# Side-chain swaps in a nanobody against pyrrolidone-carboxylate peptidase

The target is pyrrolidone-carboxylate peptidase from Negativicutes.

Target sequence: MKTILVTGFDPFGGEAINPAWEAVKELEGYMVNDYKVVTKMVPTVRYDSVNAVKQAIEEHHPEAIMLVGQAGGRPDITVERIAINIDDFRIADNKGNQPKDEFIVESGAPAYFATLPIKDMVNGLQHQGIPASISNTAGTFVCNHIFYGVAHEVANTNIRCGFVHIPYLPEQVVTKPGQPSMAKNIVVEGLQSMVNTICSGKRYEIIDPVDYVIPHD

Starting nanobody, numbered sequentially rather than by an antibody scheme: QVQLVESGGGLVQAGGSLRLSCAASGFTISGLQAGWYRQAPGKEREFVAAIVGSGDITYYADSVKGRFTISRDNAKNTVYLQMNSLKPEDTAVYYCAVIIPDPDDDDDYKQYWGQGTQVTVSS

Predicted structure:
Amino acid sequence: MKTILVTGFDPFGGEAINPAWEAVKELEGYMVNDYKVVTKMVPTVRYDSVNAVKQAIEEHHPEAIMLVGQAGGRPDITVERIAINIDDFRIADNKGNQPKDEFIVESGAPAYFATLPIKDMVNGLQHQGIPASISNTAGTFVCNHIFYGVAHEVANTNIRCGFVHIPYLPEQVVTKPGQPSMAKNIVVEGLQSMVNTICSGKRYEIIDPVDYVIPHD
Amino acid sequence: QVQLVESGGGLVQAGGSLRLSCAASGFTISGLQAGWYRQAPGKEREFVAAIVGSGDITYYADSVKGRFTISRDNAKNTVYLQMNSLKPEDTAVYYCAVIIPDPDDDDDYKQYWGQGTQVTVSS
Repeated sequence: MKTILVTGFDPFGGEAINPAWEAVKELEGYMVNDYKVVTKMVPTVRYDSVNAVKQAIEEHHPEAIMLVGQAGGRPDITVERIAINIDDFRIADNKGNQPKDEFIVESGAPAYFATLPIKDMVNGLQHQGIPASISNTAGTFVCNHIFYGVAHEVANTNIRCGFVHIPYLPEQVVTKPGQPSMAKNIVVEGLQSMVNTICSGKRYEIIDPVDYVIPHD
Repeated sequence: QVQLVESGGGLVQAGGSLRLSCAASGFTISGLQAGWYRQAPGKEREFVAAIVGSGDITYYADSVKGRFTISRDNAKNTVYLQMNSLKPEDTAVYYCAVIIPDPDDDDDYKQYWGQGTQVTVSS
């Protein structure tokens, strides 16, 4: 039985929940082919976030890692292409760290590409009617930090890794008029779709907007 | 108006205990990340403890872990820091901080600070 590790974050800032964890925890024990999903909530903390994943790697020996975080203001699920070697925290993390334009790994590579099948993940979501796209920046807060740190940790191994951002949940935007959101059940379906893609190796064709027809009743 | 008022500081002998309070007004502390920092004379302000918005996860600086406990009482709109087994090196001005959604940017956050309370631990 092979393992895929899927992570979310603890609550941060003015939010009583973190939507990534609320969605990710629904996948615990989900099975596809010869893979089982193991979930982990990581601290929204510089370095501690990466250390939590390193401990989960030692405990579970995953074949792949899908890191999940929230990107407020984005209307779709965004699969991240790249992590960059910069911490530039706009506000303090949960342990008071607020680095400004500092390297994550001194003398480390300037960036890491995701090693998950990011285009197939996005195409698979779109085939299911779930809005999704490739993002070329995970920002420079804890989401990018954990993505870079984990990618650095597994760079010389066969472990595949990547990062997925999800929108706000509707309950987070009740008091934020005009902000986009995605219902948790749709996010969970999307996370399952991406796990299926990662674990099955299935390839998906790009949906050409000219050929797409919205279903009618 | 957002205000944070710390209290409970004072002079205590090494090995003693103090409980700091941070009363919030002008906003509701429930669901928000709150924390304590401290600054000794001639030193930079350093992180002490934090409690996340859900209230069930806490973080501590290594220097205070096992001796200090952060908590909050949402009914009293107050955050606490219980300080046990105090050492002279714990002497500092202690500041409460809270992260609140930025009123000018609905998808961003802002950190607010209290004025501080002095803790002095004598040997």

All structures and binding changes here are computed predictions, and none has been measured.

## Round 1: Y59D

The binder's Tyr59, in CDR2, hydrogen-bonds to target Asp10 and rests against Pro43, Val45 and Asn94. What is your call on Y59D: keep, cut, or indifferent?

Cut; predicted binding is far worse, and no reliable pose emerges. Aspartate removes the ring and brings a negative charge near target Asp10, and either could hurt.

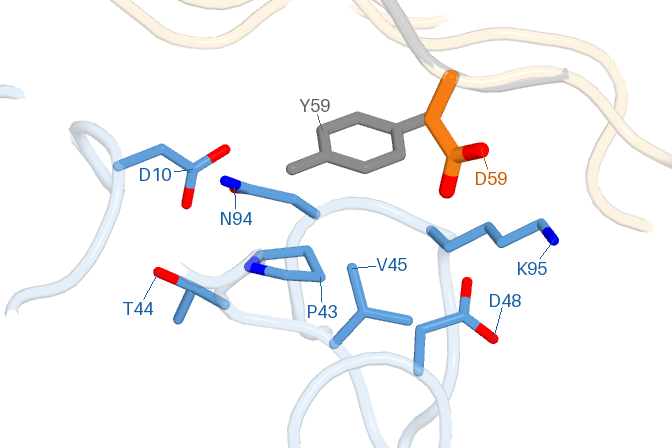
Y59D overlaid on the earlier pose, with the old side chain gray, the new one orange, and target Asp10, Pro43, Thr44, Val45, Asp48, Asn94 and Lys95 blue. Here and below, any dashes link polar atoms that lie close in one sampled model; the text counts only contacts that most of the models share.

## Round 2: Q111D

The binder's Gln111, in CDR3, only grazes target Ile91 and Ala92. Is binding increased, decreased, or unchanged by Q111D?

About unchanged in the prediction, so the starting design remains the incumbent, the best so far. Asp111 makes no lasting contact. Elsewhere, binder Ser54 gains hydrogen bonds to target Ala16 while binder Gln33 lets go of target Gly13, possibly an even trade.

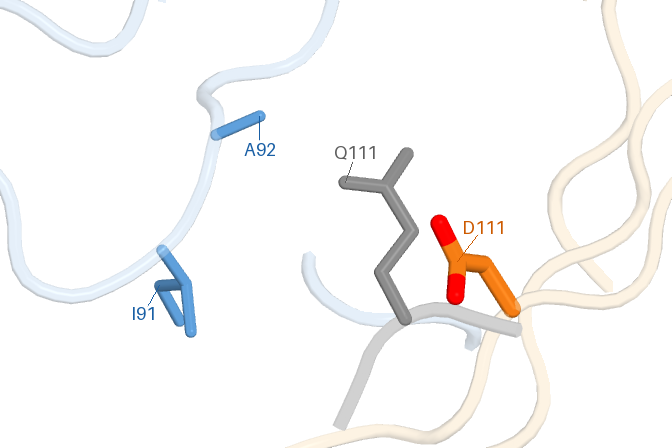
Q111D beside target Ile91 and Ala92.

## Round 3: G31S

The binder's Gly31, in CDR1, skims target Gly14, Glu15 and Ala16. Is binding preserved with G31S?

No, predicted binding is reduced. Ser31 leans on target Ala16, but binder Gln33 loses its backbone hydrogen bond and packing with target Gly13. Round 2 tolerates that same loss, so the contacts do not fully explain the drop.

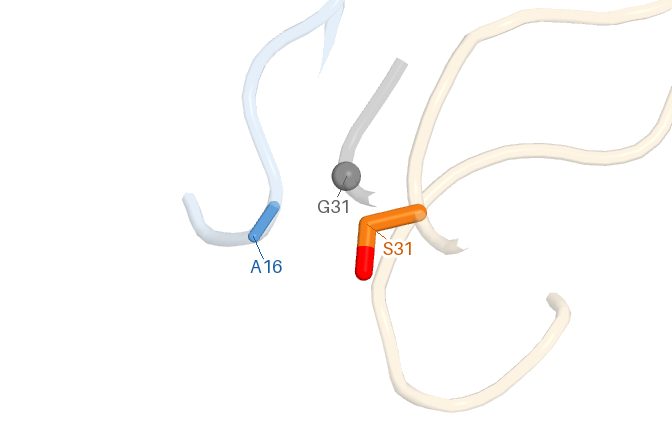
G31S beside target Ala16.

## Round 4: Y59F

The binder's Tyr59 pairs a hydrogen bond to target Asp10 with packing against Pro43, Val45 and Asn94. Does Y59F cost us anything?

Yes, the predicted loss is large, and the binder cannot be placed with confidence. Phenylalanine keeps the ring and lacks only the hydroxyl. Together with Y59D, this suggests that the bond to target Asp10 is central.

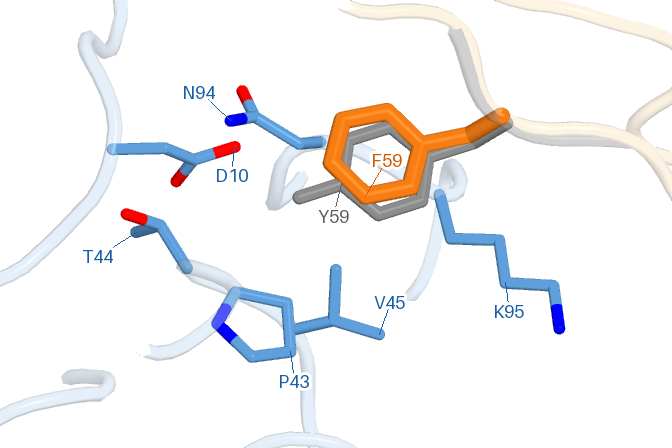
Y59F overlaid on the earlier pose, with target Asp10, Pro43, Thr44, Val45, Asn94 and Lys95.

## Round 5: S54A

The binder's Ser54, in CDR2, brushes target Pro11 and Ala16. Up, down, or flat: binding after S54A?

Up, by prediction, and S54A is carried forward in the new incumbent. Ala54 nestles against target Ala16, and their backbones hydrogen-bond. Binder Gln33 also gains bonds to the target backbone at Ala92 and Asp93, and binder Val52 meets target Asn94. A methyl group probably suits this small nonpolar patch better than a hydroxyl that must shed water.

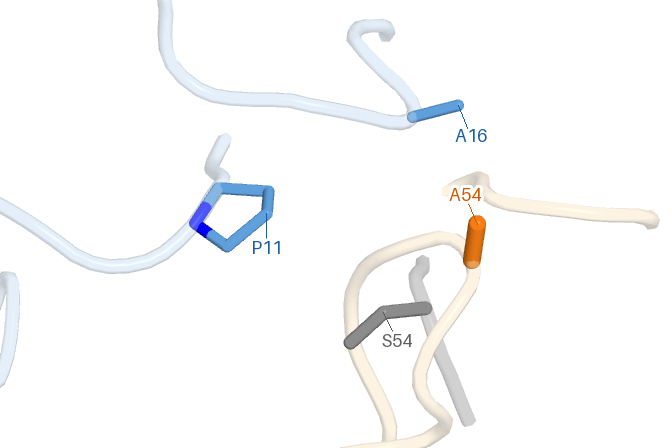
S54A with target Pro11 and Ala16.

## Round 6: V52E

The binder's Val52, in CDR2, now sits against target Asn94. Keep, cut, or indifferent: what do you make of V52E?

Cut; computed binding worsens sharply, with no dependable pose. Glutamate is longer than valine and charged, so it may be hard to bury here, particularly near target Asp10.

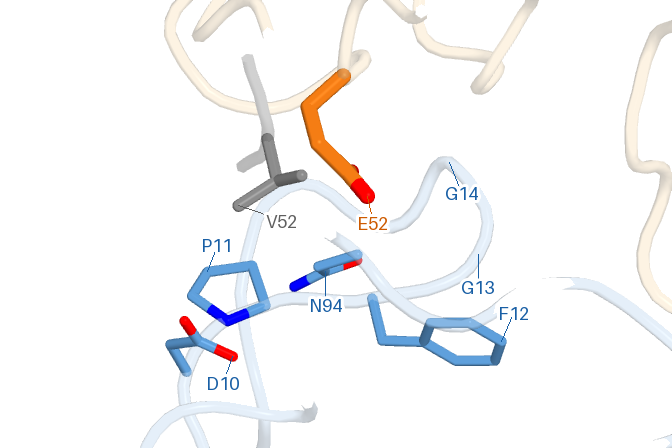
V52E among target Asp10, Pro11, Phe12, Gly13, Gly14 and Asn94.

## Round 7: L32N

The binder's Leu32, in CDR1, lies against target Gly14. Would you class binding after L32N as increased, decreased, or unchanged?

Essentially unchanged as modelled, and the incumbent stays. Asn32 hardly reaches target Gly14, and binder Gln33 loses its bonds to target Ala92 and Asp93, while binder Tyr59 picks up target Lys95. The leucine's packing seems dispensable.

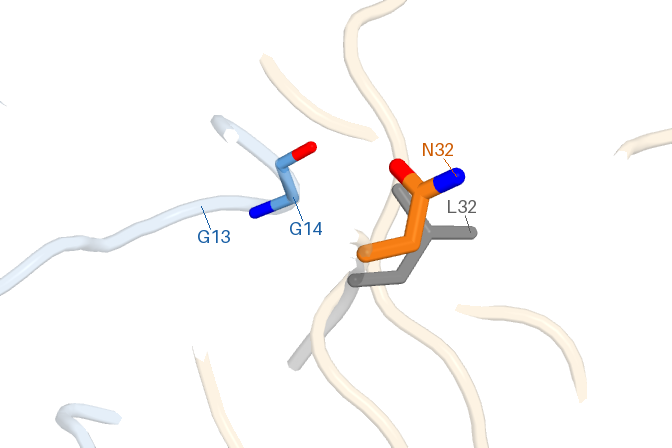
L32N near target Gly13 and Gly14.

## Round 8: G53N

The binder's Gly53, in CDR2, makes only glancing contact with target Pro11, Glu15 and Ala16. Does the G53N variant preserve binding?

No, predicted binding falls steeply, and no convincing complex forms. Light contact need not mean spare room: glycine may allow a close approach, or a backbone turn, that a side chain disrupts.

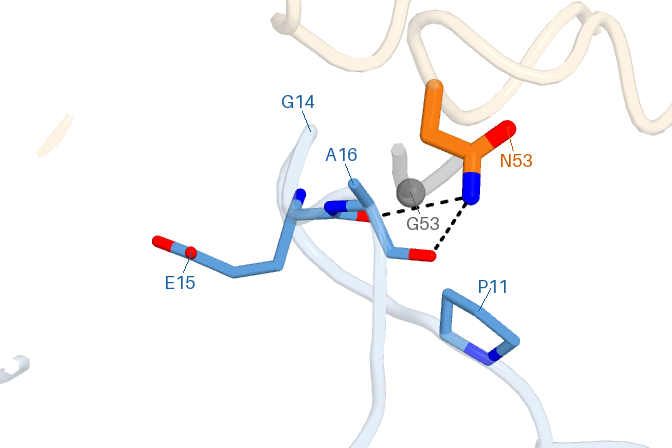
G53N with target Pro11, Gly14, Glu15 and Ala16.

## Round 9: D107F

The binder's Asp107, in CDR3, hydrogen-bonds through its backbone to target Arg90. Is there a binding cost to D107F?

Yes, binding is predicted to weaken. Phe107 lies against target Gln179 instead. The bulky ring may draw this stretch of loop away from the arginine, with too little packing in return.

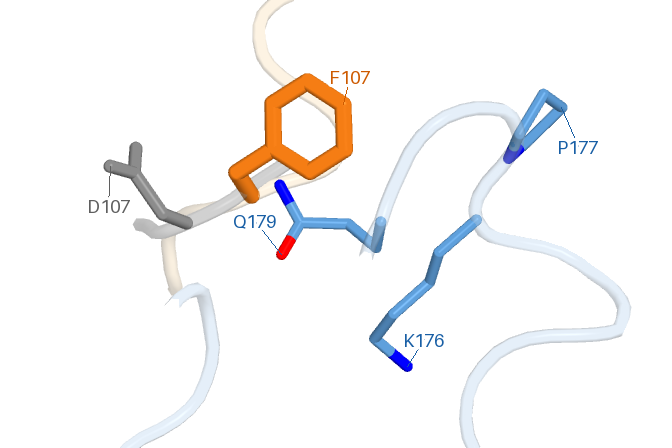
D107F near target Lys176, Pro177 and Gln179.

## Round 10: V52K

The binder's Val52 still contacts target Asn94. Does binding go up, go down, or stay flat with V52K?

Far down in the prediction, without a trustworthy pose. Since both charges fail, repulsion from target Asp10 cannot be the whole explanation. The site more likely needs a compact, uncharged side chain.

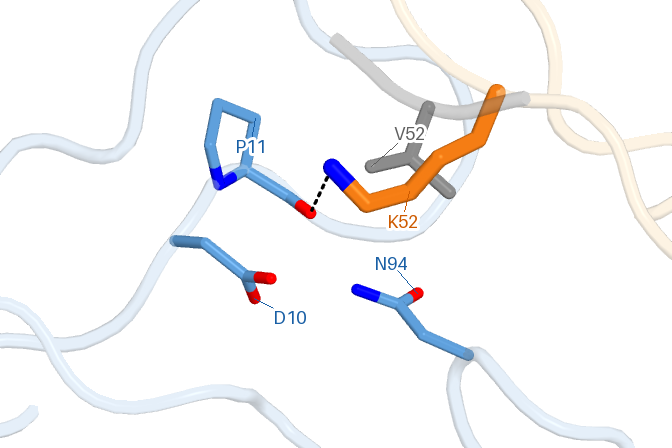
V52K with target Asp10, Pro11 and Asn94.

## Round 11: Q33R

The binder's Gln33, in CDR1, hydrogen-bonds to the target backbone at Gly13, Ala92 and Asp93, and packs against Gly13 and Asn94. Your call on Q33R: keep, cut, or indifferent?

Indifferent; predicted binding is flat, and the swap is not adopted. Arg33 gives up target Gly13 but bonds to Ala92, Asp93 and Asn94, while binder Tyr37 and Ile99 lose some packing. One long hydrogen-bond donor can apparently stand in for another.

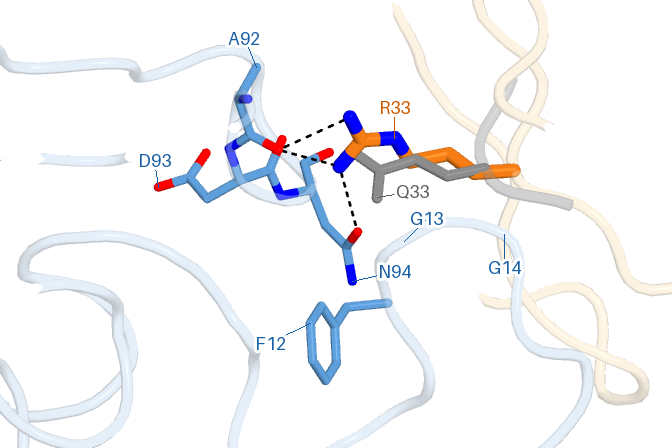
Q33R among target Phe12, Gly13, Gly14, Ala92, Asp93 and Asn94.

## Round 12: D108G

The binder's Asp108, in CDR3, forms a salt bridge with target Arg90 in the starting design but scarcely reaches it in the incumbent. Does D108G leave binding increased, decreased, or unchanged?

Roughly unchanged, as computed, so Asp108 stays. Gly108 has no stable partner. Binder Pro101 and Pro103 gain contact with target Glu15 and Lys176, respectively, as CDR1 loosens. This aspartate probably contributes little.

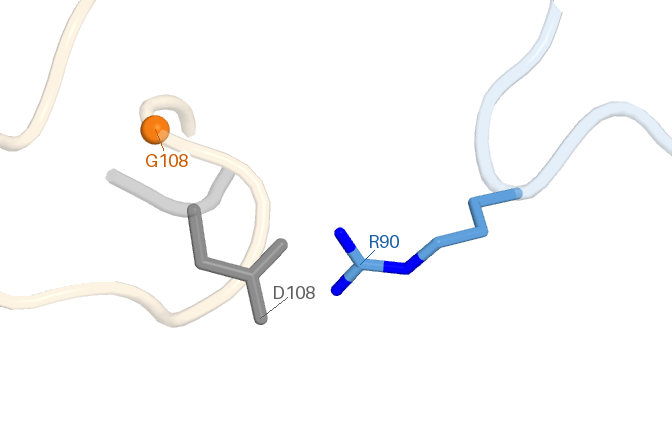
D108G beside target Arg90.

## Round 13: G31E

In the incumbent, binder Gly31 lightly touches target Glu15 and Ala16. Is binding preserved with G31E?

Yes, predicted binding is essentially preserved, and the incumbent stands. Glu31 rests on target Ala16, and CDR3 gains contacts while binder Leu32 and Gln33 lose some. Glycine is evidently not required here. Why serine fares worse is unclear, though that swap is made on a design lacking S54A.

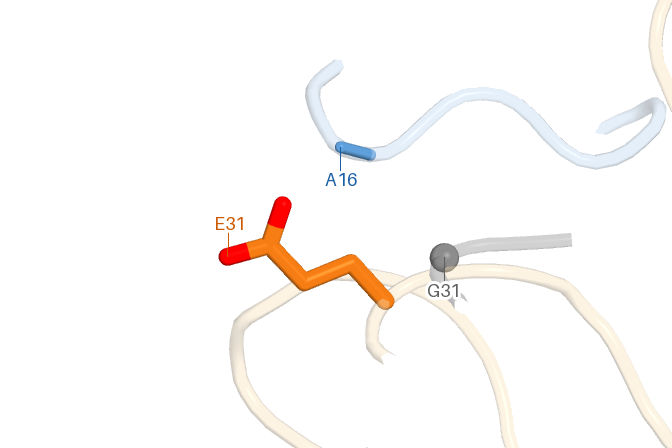
G31E beside target Ala16.

## Round 14: Q33N

The binder's Gln33 spans two target loops, bonding to Gly13 in one and to Ala92 and Asp93 in the other. Does Q33N cost us any binding?

Yes, modelled binding drops. Asn33 bonds only to target Asn94, and the binder's framework residue Phe47 loses target Gly96. Asparagine is one methylene shorter, and the longer arginine is tolerated, so reach probably matters.

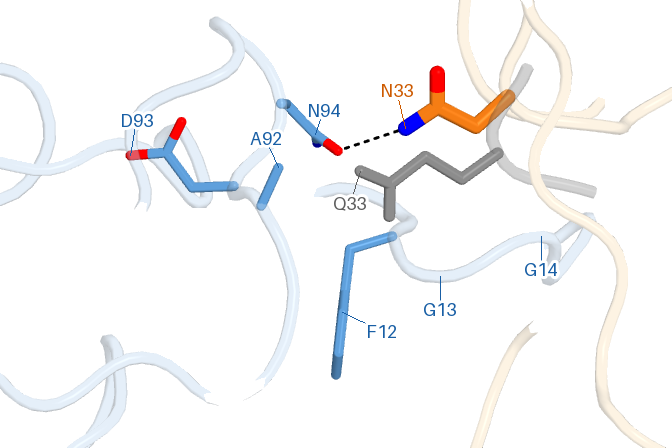
Q33N among target Phe12, Gly13, Gly14, Ala92, Asp93 and Asn94.

## Round 15: D106P

The binder's Asp106, in CDR3, touches and hydrogen-bonds to target Gln179. Up, down, or flat after D106P?

Up; predicted binding improves, and D106P joins S54A in the incumbent. Pro106 settles against target Gly72 and Tyr168, and binder Asp105 gains a salt bridge to target Arg90, although some CDR1 contacts go. Proline may stiffen the loop in a useful shape while offering a nonpolar face to the tyrosine.

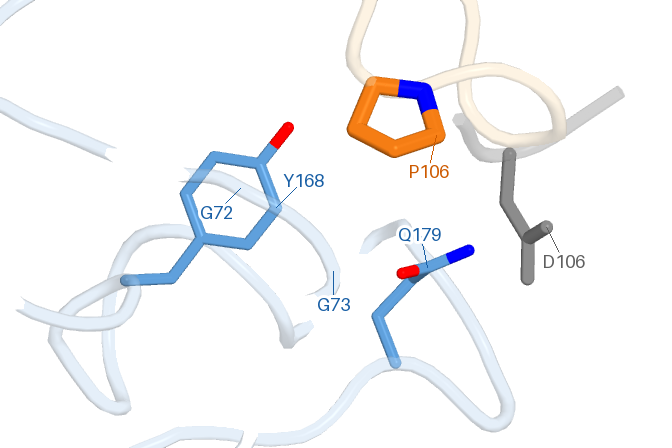
D106P, with the old binder overlaid on the new pose, near target Gly72, Gly73, Tyr168 and Gln179.

## Round 16: P106H

The binder's Pro106 fits against target Gly72 and Tyr168. Is P106H a keep, a cut, or a matter of indifference?

A cut; expected binding worsens. His106 only grazes target Tyr168 and Gln179. Binder Asp105 loses its salt bridge, and binder Tyr109 its bond to target Ala92, although CDR1 regains contacts. With both aspartate and histidine behind proline, its rigid ring looks like the useful feature.

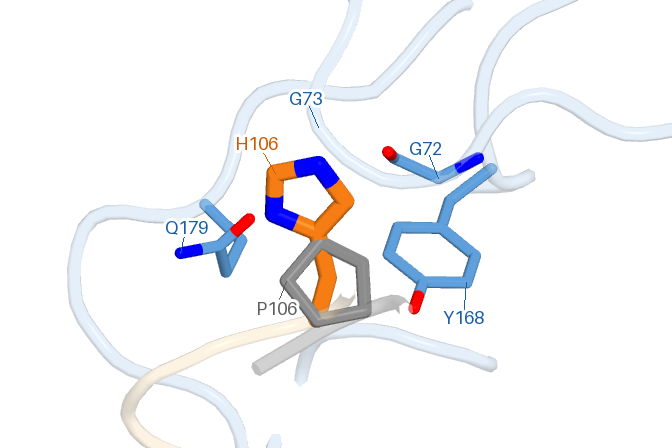
P106H near target Gly72, Gly73, Tyr168 and Gln179.

## Round 17: D107N

The binder's Asp107 now lies against target Arg90 and forms a salt bridge with it. How would you classify binding after D107N: increased, decreased, or unchanged?

About unchanged by prediction, so Asp107 remains. Asn107 just brushes target Gly72, and binder Asp105 also loses its bridge to target Arg90, while binder Pro106 gains target Gln179. These salt bridges may add little net stability, as is common where water competes for the charges.

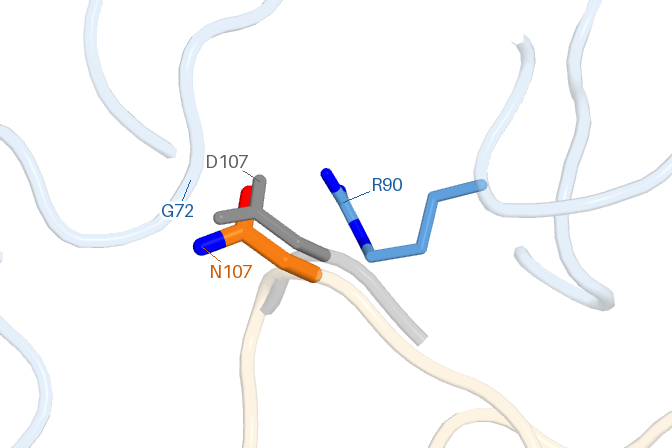
D107N with target Gly72 and Arg90.

## Round 18: G53K

The binder's Gly53 remains in faint contact with target Pro11, Glu15 and Ala16. Is binding preserved in the G53K variant?

No, it is greatly reduced in the prediction, and no reliable pose is found. Lysine fails as neutral asparagine does, which points to limited space or backbone geometry more than to charge.

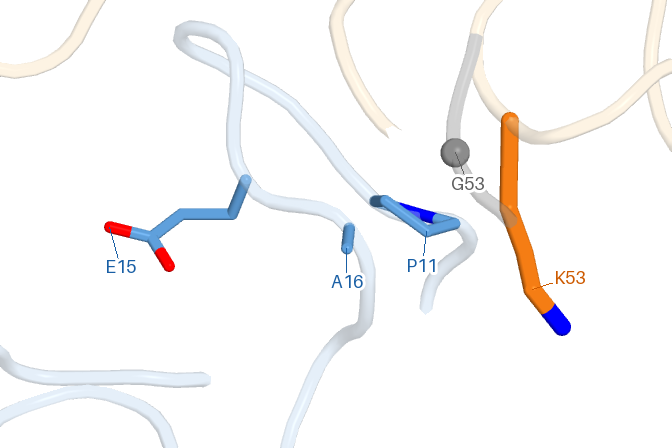
G53K overlaid on the earlier pose, with target Pro11, Glu15 and Ala16.

## What this target wants from a binder

The best design overall is S54A/D106P. It is predicted to bind far better than the start, with a confidently modelled interface.

Final sequence: QVQLVESGGGLVQAGGSLRLSCAASGFTISGLQAGWYRQAPGKEREFVAAIVGAGDITYYADSVKGRFTISRDNAKNTVYLQMNSLKPEDTAVYYCAVIIPDPDDPDDYKQYWGQGTQVTVSS

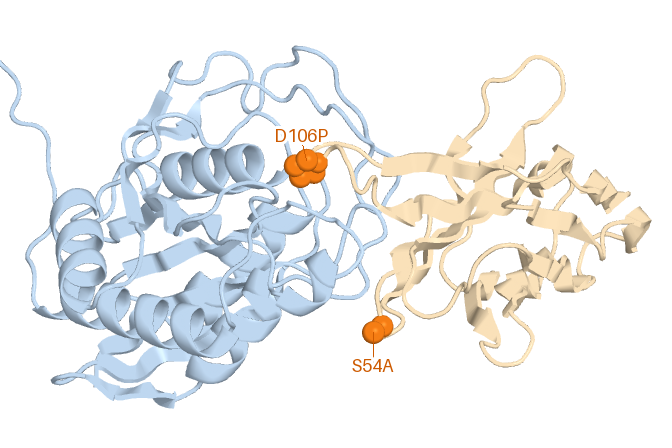
The whole final complex, with the target pale blue, the binder pale orange, and the Ala54 and Pro106 side chains as orange spheres.

The predictions favor a closely fitted CDR2 in the binder: Tyr59 with its hydroxyl for target Asp10, compact Val52 against target Asn94, glycine at 53, and small, nonpolar Ala54 against target Ala16. They also favor a long hydrogen-bond donor, glutamine or arginine, at binder position 33, and proline at 106 facing target Gly72 and Tyr168. Binder Phe47, Ile57, Ile99, Pro101, Pro103 and Tyr109 add packing in the model, but no swap tests them.

The changes to avoid most, by these predictions, are removing the hydroxyl at binder position 59, placing a long, charged residue at 52, and adding a side chain at 53. Serine at 31, asparagine at 33, histidine at 106 and phenylalanine at 107 carry smaller predicted costs. L32N, G31E, D107N, D108G and Q111D each appear tolerated, without a predicted gain.